The target was a protein from an Acidimicrobiales bacterium that contains an integration host factor-like helix-two turn-helix domain. The site in question was a largely helical surface bearing acidic and nonpolar side chains.

Target sequence, possibly one domain of the protein: MQTSGEREAAYAHIAAVRSSWAGYKQRVIDGDLSYDEIFVIADEDPVLATMKLLPLIESIPEVGKVRSRRALEGCGIGEAVTVADVKGHDRAALRSALELGSE

Starting binder, a 124-residue nanobody: QVQLVESGGGLVQAGDSLTLSCAASGRTSSLYYVGWFRQHPGKEREFVASIFVSLGSTYYADSVKGRFTISRDDVKNMVYLQMNSLKPEDTAVYYCAAADTPYGSRRAEYYDYWGQGTQVTVSS

Structure prediction before any mutation:
Amino acid sequence: MQTSGEREAAYAHIAAVRSSWAGYKQRVIDGDLSYDEIFVIADEDPVLATMKLLPLIESIPEVGKVRSRRALEGCGIGEAVTVADVKGHDRAALRSALELGSE
Amino acid sequence: QVQLVESGGGLVQAGDSLTLSCAASGRTSSLYYVGWFRQHPGKEREFVASIFVSLGSTYYADSVKGRFTISRDDVKNMVYLQMNSLKPEDTAVYYCAAADTPYGSRRAEYYDYWGQGTQVTVSS
């Protein structure tokens, strides 16, 4: 059973995680966080690792919502997956399906 | 702990080239970004360029894109800023900076390690 202090700490933690997720998404929008960097960072940052992948890839300026969903479907990847759910082979396939450059 | 030491600054004329160097030592294996910022007289530090260490991807401020190139020598733990076609507007103190967190490539507040700065002066 949680105390009042434990419930408040849990709410603060959730808010902090969502704030960090919003920060990562904004960096993708701004071109300050690349597709490949997302996966390198997530290997060491559990906050990014637990973020849903779709909000990130659809925020890539060249990509958008339609191409993101088509790419996931074409790779057999669910729209509700987290960054951590996508393994190395699927990362490469999704990169190609998103039509990302070599940059 | 990471220590950063810049070198290569000086006085040059508009149109000249200059290479800045940054020697990194200490716990460099944990770094996400190494980059360059500059500070014009009376202004806040502004982003110039950075490199994402593990992948080598690079980022540039619009004002220097196409003229400046950041590169890294992994073996020597050196980061370089090649500055071509220098303009008087490039006159500033240039700082090498490093981040061991992944939170931003362009924002100075996410960089925890800073060098002492090296002056670049471009006369017309």
């Amino acid at each position: 059973m949680q105390t009042s202090g434990e419930r408040e700490a849990a709410y603060a933690h959730i808010a902090a995680v969502r704030s960090s997720w919003a920060g990562y998404k904004q960096r993708v929008i701004d071109g300050d966080l690349s597709y490949d960097e997302i996966f390198v960072i997530a290997d060491e940052d559990p906050v990014l690792a637990t973020m849903k992948l779709l909000p990130l890839i659809e925020s890539i300026p060249e990509v958008g919502k339609v191409r993101s969903r088509r790419a996931l479907e074409g790779c057999g990847i669910g729209e509700a997956v987290t960054v951590a759910d996508v393994k190395g082979h699927d990362r490469a396939a999704l990169r190609s399906a998103l039509e990302l450059g070599s940059e | 702990q990471v220590q950063l030491v810049e070198s290569g600054g000086g006085l040059v004329q508009a149109g000249d080239s200059l290479t800045l160097s940054c020697a990194a030592s200490g716990r460099t294996s944990s770094l996400y970004y190494v980059g360059w910022f500059r500070q014009h007289p009376g202004k806040e530090r502004e982003f110039v360029a950075s490199i994402f260490v593990s992948l080598g991807s690079t980022y540039y401020a619009d004002s220097v894109k196409g003229r400046f190139t950041i590169s890294r020598d992994d073996v020597k733990n050196m980061v370089y800023l090649q500055m071509n076609s220098l303009k008087p507007e490039d006159t500033a103190v240039y700082y090498c900076a490093a981040a061991d967190t992944p939170y931003g490539s362009r924002r100075a507040e996410y960089y925890d390690y800073w060098g002492q700065g090296t002056q670049v002066t471009v006369s017309s």

The site included the target's nonpolar Val40, Ile41 and Val47, its acidic Asp32, Asp36, Glu37, Glu44 and Asp45, and its Tyr24 and Arg27. Numbering runs sequentially along each chain, not by an antibody scheme. All structures and binding effects were computed, and none was measured. Each candidate was made from, and compared with, the best design so far, called the parent.

## Candidate 1: Gly104→Val

Gly104→Val, in the binder's CDR3 loop, was flagged for a predicted loss of affinity. Neither the starting design nor the candidate could be placed reliably on the target, so no contact explained the loss.

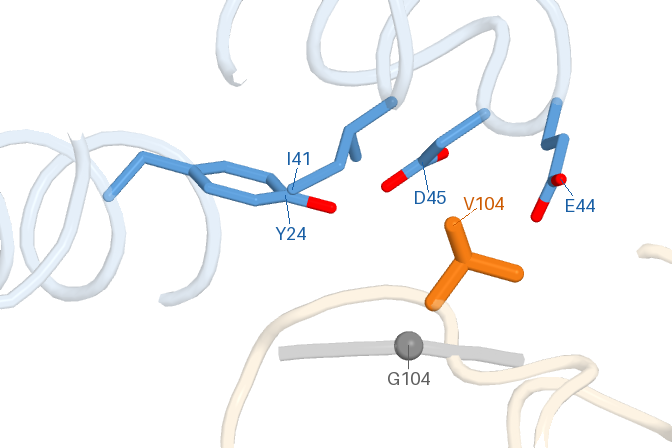
Gly104→Val near target Tyr24, Ile41, Glu44 and Asp45, with the old binder laid onto the new pose (old side chain gray, new orange, target residues blue). Each close-up shows one of several predicted models, with close polar atoms joined by dashes; the text counts only contacts that most of the models share.

## Candidate 2: Tyr32→Arg/Tyr59→Asp

Against the parent, Tyr32→Arg/Tyr59→Asp lost on predicted binding. Aromatic residues in CDR1 and CDR2 gave way to charged ones, but the pose remained uncertain and the cause unclear.

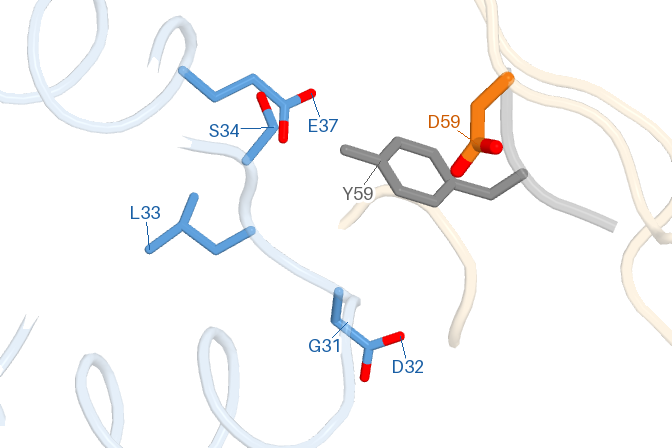
Tyr59→Asp near target Asp32, Ser34 and Glu37.

## Candidate 3: Tyr32→Trp/Tyr110→Asp

The effect of Tyr32→Trp/Tyr110→Asp was to raise predicted binding, and this candidate became the parent. A credible pose emerged, with Trp32 of CDR1 lying against target Val40, Ile41 and Glu44, while Asp110 of CDR3 made no lasting contact. The broad indole plausibly covered the nonpolar patch well, although neither mutation was tested alone.

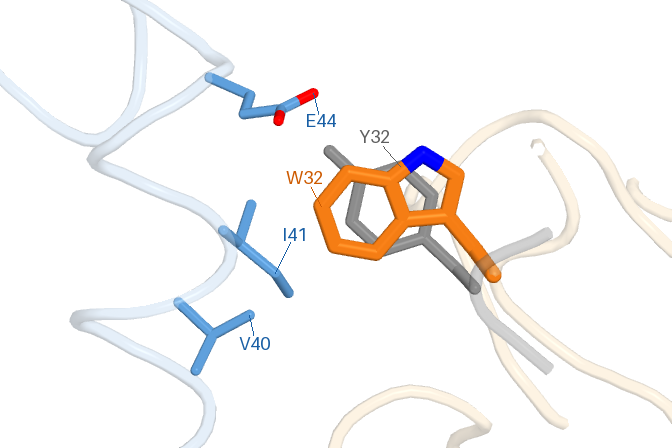
Tyr32→Trp with target Val40, Ile41 and Glu44.

## Candidate 4: Ser54→Lys

Ser54→Lys amounted to a large upgrade in predicted binding and was carried forward. In CDR2, serine had only grazed target Val40, whereas lysine rested against it. Its long methylene chain probably supplied nonpolar contact, and its charge may have suited the acidic surroundings, though no salt bridge appeared.

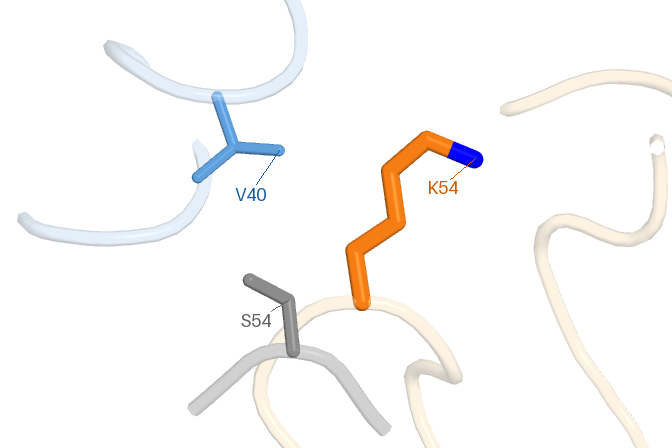
Ser54→Lys with target Val40.

## Candidate 5: Gly104→Lys

The Gly104→Lys variant was predicted to bind the target less well. Like glycine, lysine only brushed target Arg27, and new packing of binder Tyr103 against target Tyr24 brought no net benefit. Since valine had also lost here, the loop may have needed the backbone freedom of glycine.

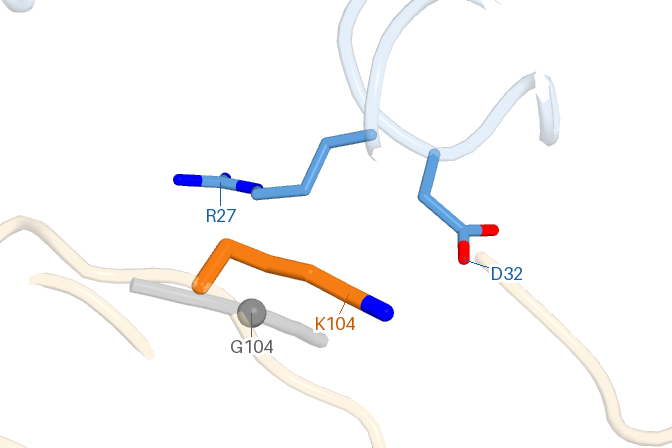
Gly104→Lys near target Arg27 and Asp32.

## Candidate 6: Tyr59→Asn

Tyr59→Asn registered as roughly neutral for predicted affinity, and the parent was retained. The CDR2 tyrosine had packed against target Glu37 and hydrogen-bonded to it, while asparagine bonded to target Asp32 instead. One polar contact apparently made up for the other.

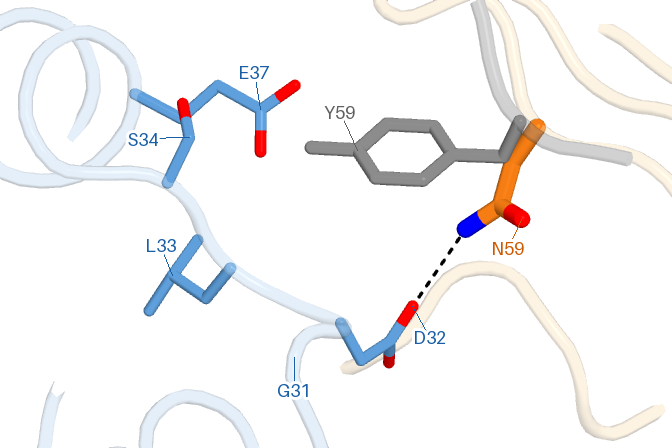
Tyr59→Asn with target Asp32, Ser34 and Glu37.

## Candidate 7: Phe52→Asn/Tyr103→Ile

Compared with the parent, Phe52→Asn/Tyr103→Ile lost heavily on predicted binding. Phe52 of CDR2 had lain against target Glu37, Val40 and Ile41, whereas Tyr103 of CDR3 had only skimmed Tyr24, Arg27 and Asp45. The candidate had no reliable pose. Removal of the well-packed phenyl ring was the likelier cause, but it was not isolated.

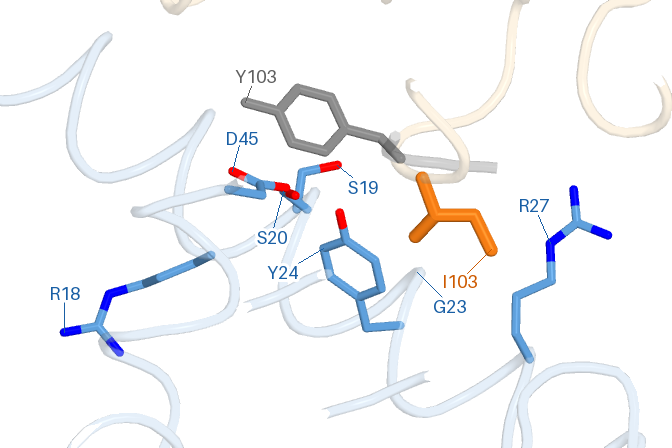
Tyr103→Ile near target Tyr24, Arg27 and Asp45.

## Candidate 8: Tyr33→Glu

What Tyr33→Glu did was reduce predicted binding sharply. The CDR1 tyrosine had hydrogen-bonded to target Arg27, and without it the pose became uncertain. Glutamate can pair with arginine, but here it may have been too short, or been repelled by the site's many carboxylates.

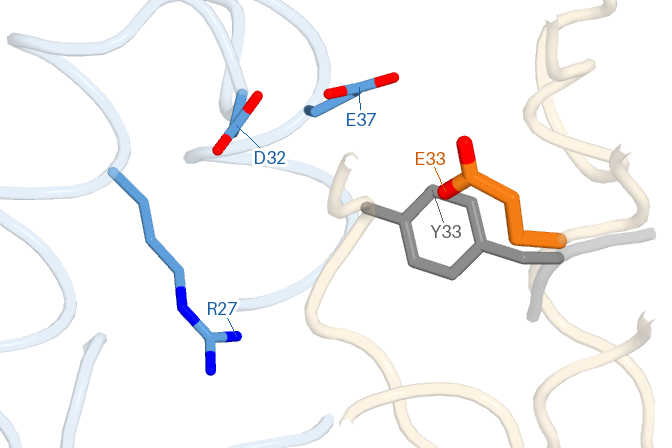
Tyr33→Glu near target Arg27, Asp32 and Glu37.

## Candidate 9: Tyr33→Ser/Pro102→Arg

Tyr33→Ser/Pro102→Arg was a severe downgrade in modelled binding. Both original residues had hydrogen-bonded to target Arg27, Pro102 through its backbone, and this CDR3 proline had also contacted target Ile41. No dependable pose survived. The short reach of serine or the bulk and charge of arginine could have been responsible.

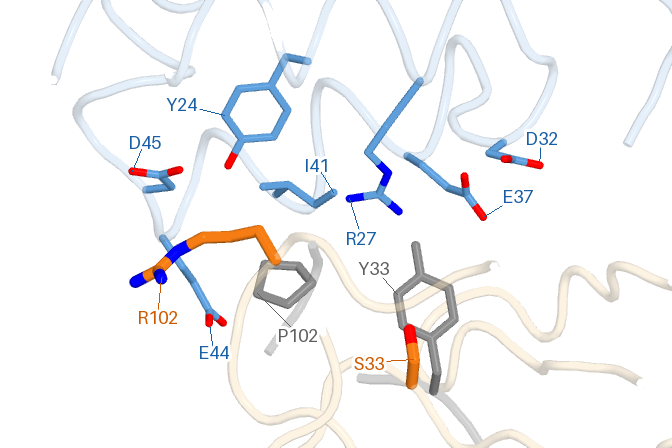
Tyr33→Ser/Pro102→Arg near target Tyr24, Arg27, Glu37 and Ile41.

## Candidate 10: Tyr103→Arg/Asp110→Leu

The Tyr103→Arg/Asp110→Leu variant was predicted to bind better and became the parent. Where tyrosine had made glancing contact, Arg103 packed against target Tyr24 and Val47, formed a salt bridge with Asp45 and made a backbone hydrogen bond to Arg27. A long chain with a cationic tip suited this mixed surface. Position 110 still lacked a stable contact, so arginine seemed the likelier contributor, although removing the aspartate's charge may also have helped.

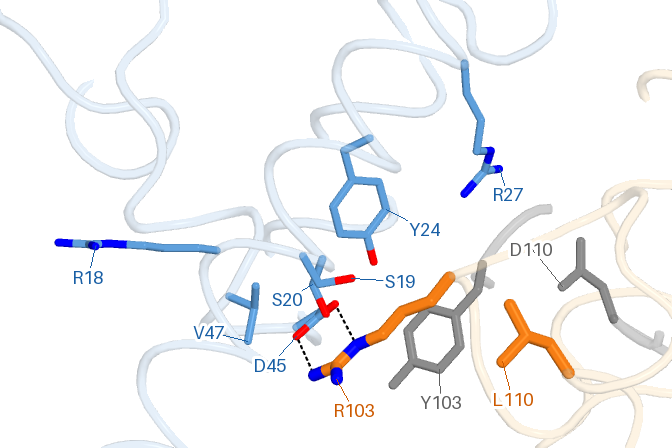
Tyr103→Arg/Asp110→Leu with target Tyr24, Arg27, Asp45 and Val47.

## Candidate 11: Trp32→Asn/Phe52→Tyr

Trp32→Asn/Phe52→Tyr was flagged for a large loss of predicted affinity. Tyr52 kept the phenylalanine's partners, but Asn32 offered a hydrogen bond to target Glu44 in place of the indole's packing. Binder Lys54 gained a salt bridge to Glu44, while Arg103 left target Val47. The new polar contacts apparently did not repay the lost nonpolar burial.

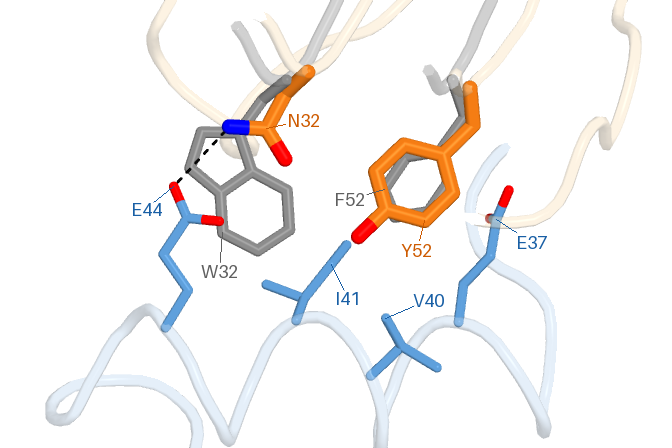
Trp32→Asn/Phe52→Tyr with target Glu37, Val40, Ile41 and Glu44.

## Candidate 12: Tyr59→Asn/Pro102→Leu

Against the parent, Tyr59→Asn/Pro102→Leu fell far behind in computed binding. Position 59 traded target Asp32 and Glu37 for a hydrogen bond to the Gly31 backbone, and binder Ser105 gained one to Asp32. Leu102 kept the proline's contacts, yet Trp32 lost target Val40, and Arg103 lost target Tyr24 and the Asp45 salt bridge. Because Tyr59→Asn had been neutral in an earlier parent, suspicion fell on the loss of proline's rigidity.

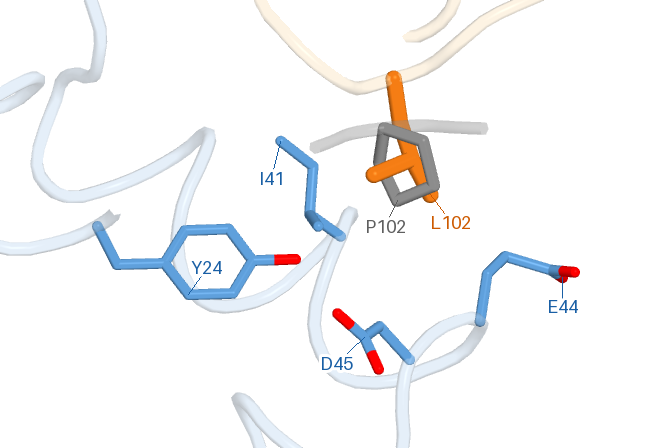
Pro102→Leu near target Tyr24, Ile41, Glu44 and Asp45.

## Candidate 13: Tyr33→Asp/Ser105→Ile

The effect of Tyr33→Asp/Ser105→Ile was to lower predicted binding greatly. Ile105 of CDR3 settled against target Asp32, which serine had scarcely reached. However, position 33 lost its hydrogen bond to target Arg27, and Arg103 parted from target Val47. The result echoed the earlier cost of an acid at position 33.

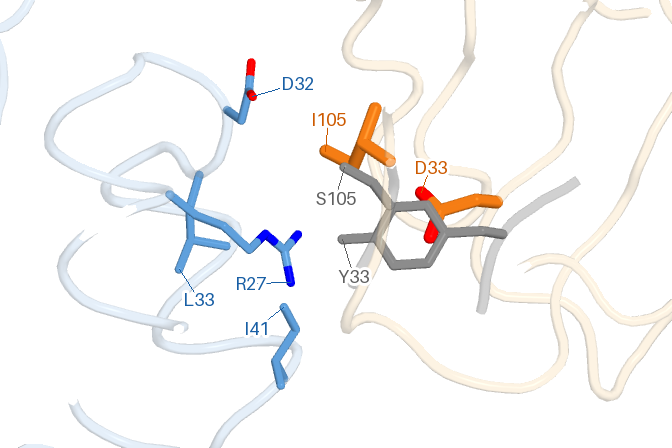
Tyr33→Asp/Ser105→Ile near target Arg27, Asp32, Leu33 and Ile41.

## Candidate 14: Phe52→Ile/Ser105→Ile

Phe52→Ile/Ser105→Ile represented a major downgrade in expected binding. The candidate could not be placed with confidence. Branched isoleucine may have fitted poorly where a flat ring had met target Val40 and Ile41, although Ile105, shared with the previous candidate, could also have been at fault.

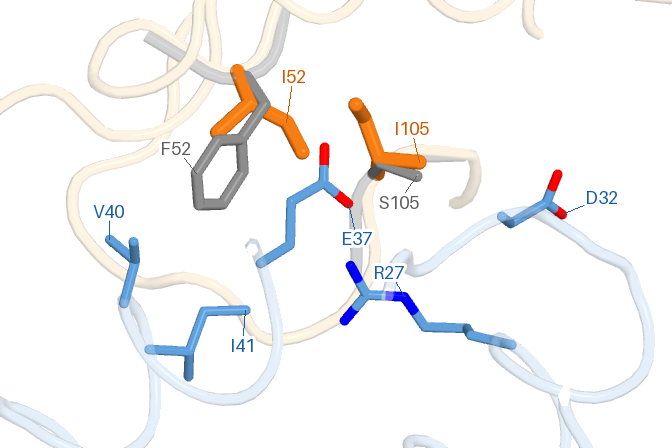
Phe52→Ile/Ser105→Ile laid onto the parent's pose, near target Arg27, Asp32, Glu37, Val40 and Ile41.

## Candidate 15: Phe52→His/Ser57→Arg

The Phe52→His/Ser57→Arg variant was predicted to bind far worse. Both CDR2 residues had engaged target Glu37, Ser57 by a hydrogen bond, and no trustworthy pose remained. Histidine may have been too polar for the adjoining nonpolar patch, or arginine too large for the serine's place despite its complementary charge.

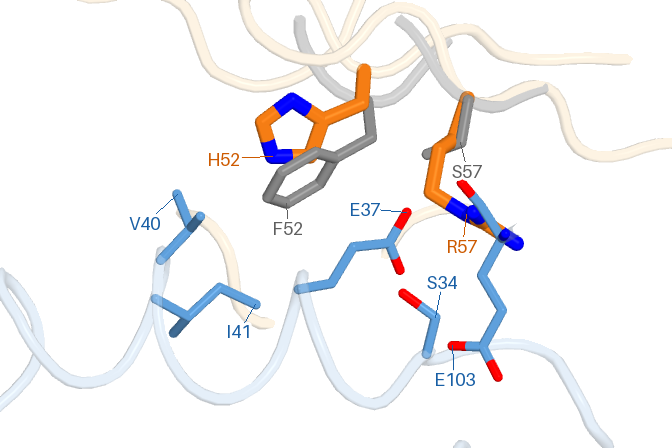
Phe52→His/Ser57→Arg laid onto the parent's pose, near target Ser34, Glu37, Val40 and Ile41.

## Candidate 16: Trp32→Arg/Phe52→Arg

Trp32→Arg/Phe52→Arg registered a steep loss of predicted affinity. Both rings covering target Val40 and Ile41 were removed, and the pose became undefined. Positive charge seemed no substitute for aromatic packing, even on an acidic site.

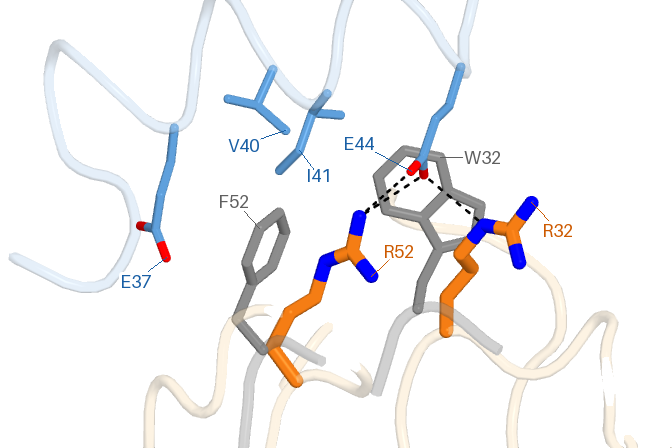
Trp32→Arg/Phe52→Arg near target Glu37, Val40, Ile41 and Glu44.

## Candidate 17: Leu55→Gly/Pro102→Lys

Set against the parent, Leu55→Gly/Pro102→Lys lost by a wide margin in modelled binding. Leu55 of CDR2 had rested on target Asp36, Glu37 and Val40, and Pro102 on Ile41. Each mutation removed a nonpolar side chain and probably loosened a loop, which could explain why no convincing pose was found.

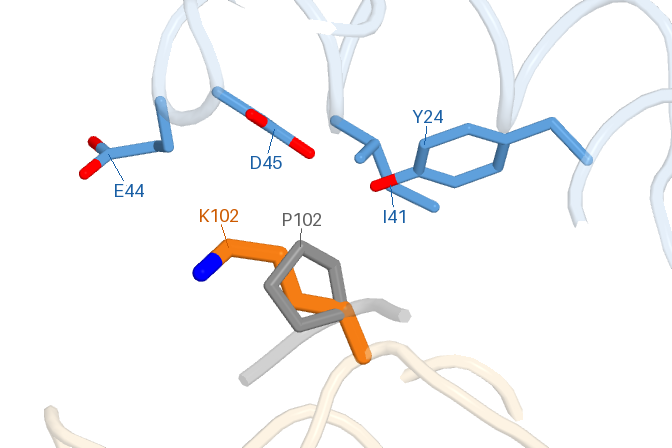
Pro102→Lys near target Tyr24, Ile41, Glu44 and Asp45.

## Candidate 18: Trp32→Tyr/Phe52→Met

What Trp32→Tyr/Phe52→Met did was weaken predicted binding greatly. Met52 retained the ring's partners, while Tyr32 kept target Ile41 and hydrogen-bonded to Glu44 but no longer covered Val40. Arg103 exchanged its backbone bond to target Arg27 for a hydrogen bond to Tyr24. These modest shifts only partly explained so large a loss.

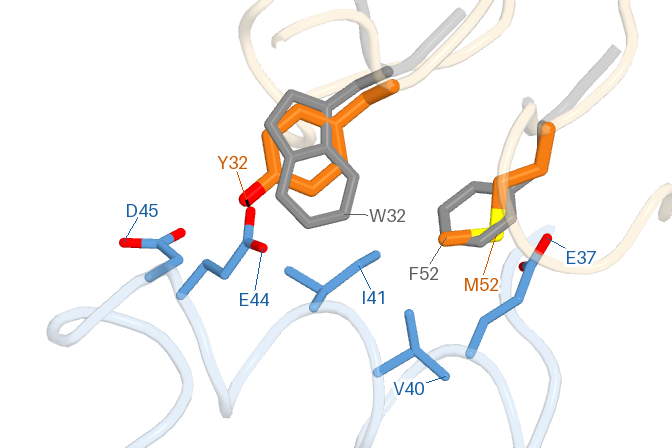
Trp32→Tyr/Phe52→Met with target Glu37, Val40, Ile41 and Glu44.

## Candidate 19: Pro102→Lys/Ser105→Tyr

Pro102→Lys/Ser105→Tyr amounted to a large downgrade in predicted binding. Proline had engaged target Arg27 and Ile41, and serine had lightly touched Arg27 and Asp32. With longer side chains at both positions the pose was uncertain, perhaps because CDR3 no longer held its shape.

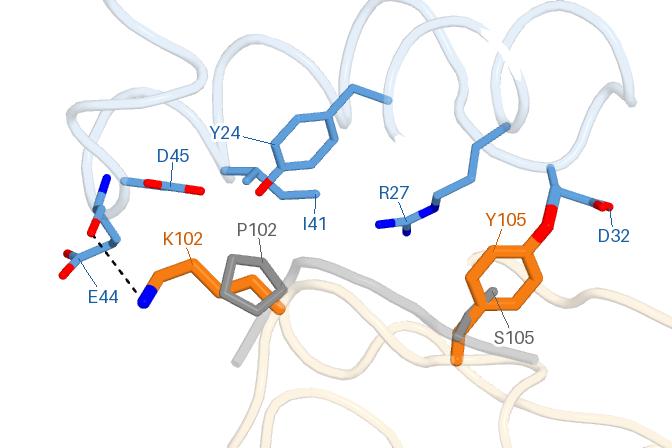
Pro102→Lys/Ser105→Tyr near target Tyr24, Arg27, Asp32 and Ile41.

## The resulting interface

The best design was candidate 10, which carried Tyr32→Trp/Ser54→Lys/Tyr103→Arg/Tyr110→Leu relative to the start. It was predicted to bind far better than the starting nanobody, through a confidently modelled interface.

Final sequence: QVQLVESGGGLVQAGDSLTLSCAASGRTSSLWYVGWFRQHPGKEREFVASIFVKLGSTYYADSVKGRFTISRDDVKNMVYLQMNSLKPEDTAVYYCAAADTPRGSRRAELYDYWGQGTQVTVSS

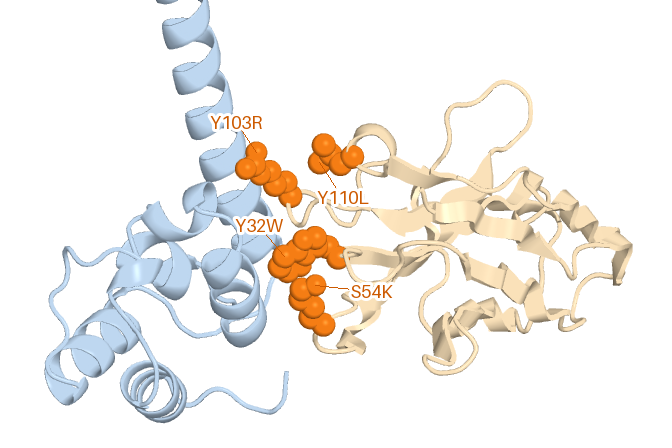
The whole final complex, with the target pale blue, the binder pale orange and the side chains that differ from the start as orange spheres.

The predictions favored a binder that covered target Val40 and Ile41 with the aromatic Trp32 and Phe52, supported at Val40 by the aliphatic chains of Lys54 and Leu55. Around this core they favored well-placed polar partners. Binder Tyr33 and backbone hydrogen bonds from Pro102 and Arg103 held target Arg27, while Ser57 and Tyr59 bonded to target Glu37. Binder Arg103 and Arg106, the latter never mutated, formed salt bridges with target Asp45 and Asp32, respectively. Position 59 tolerated asparagine as a single mutation, and position 110 made no stable contact.

The clearest changes to avoid were an acid in place of Tyr33 and valine or lysine in place of Gly104. Every replacement of Trp32, Phe52 or Pro102 also fared far worse, though always alongside a second mutation. Overall, the predictions favored long cationic side chains at positions 54 and 103, where they could also pack, provided the aromatic core and the proline and glycine of CDR3 stayed intact.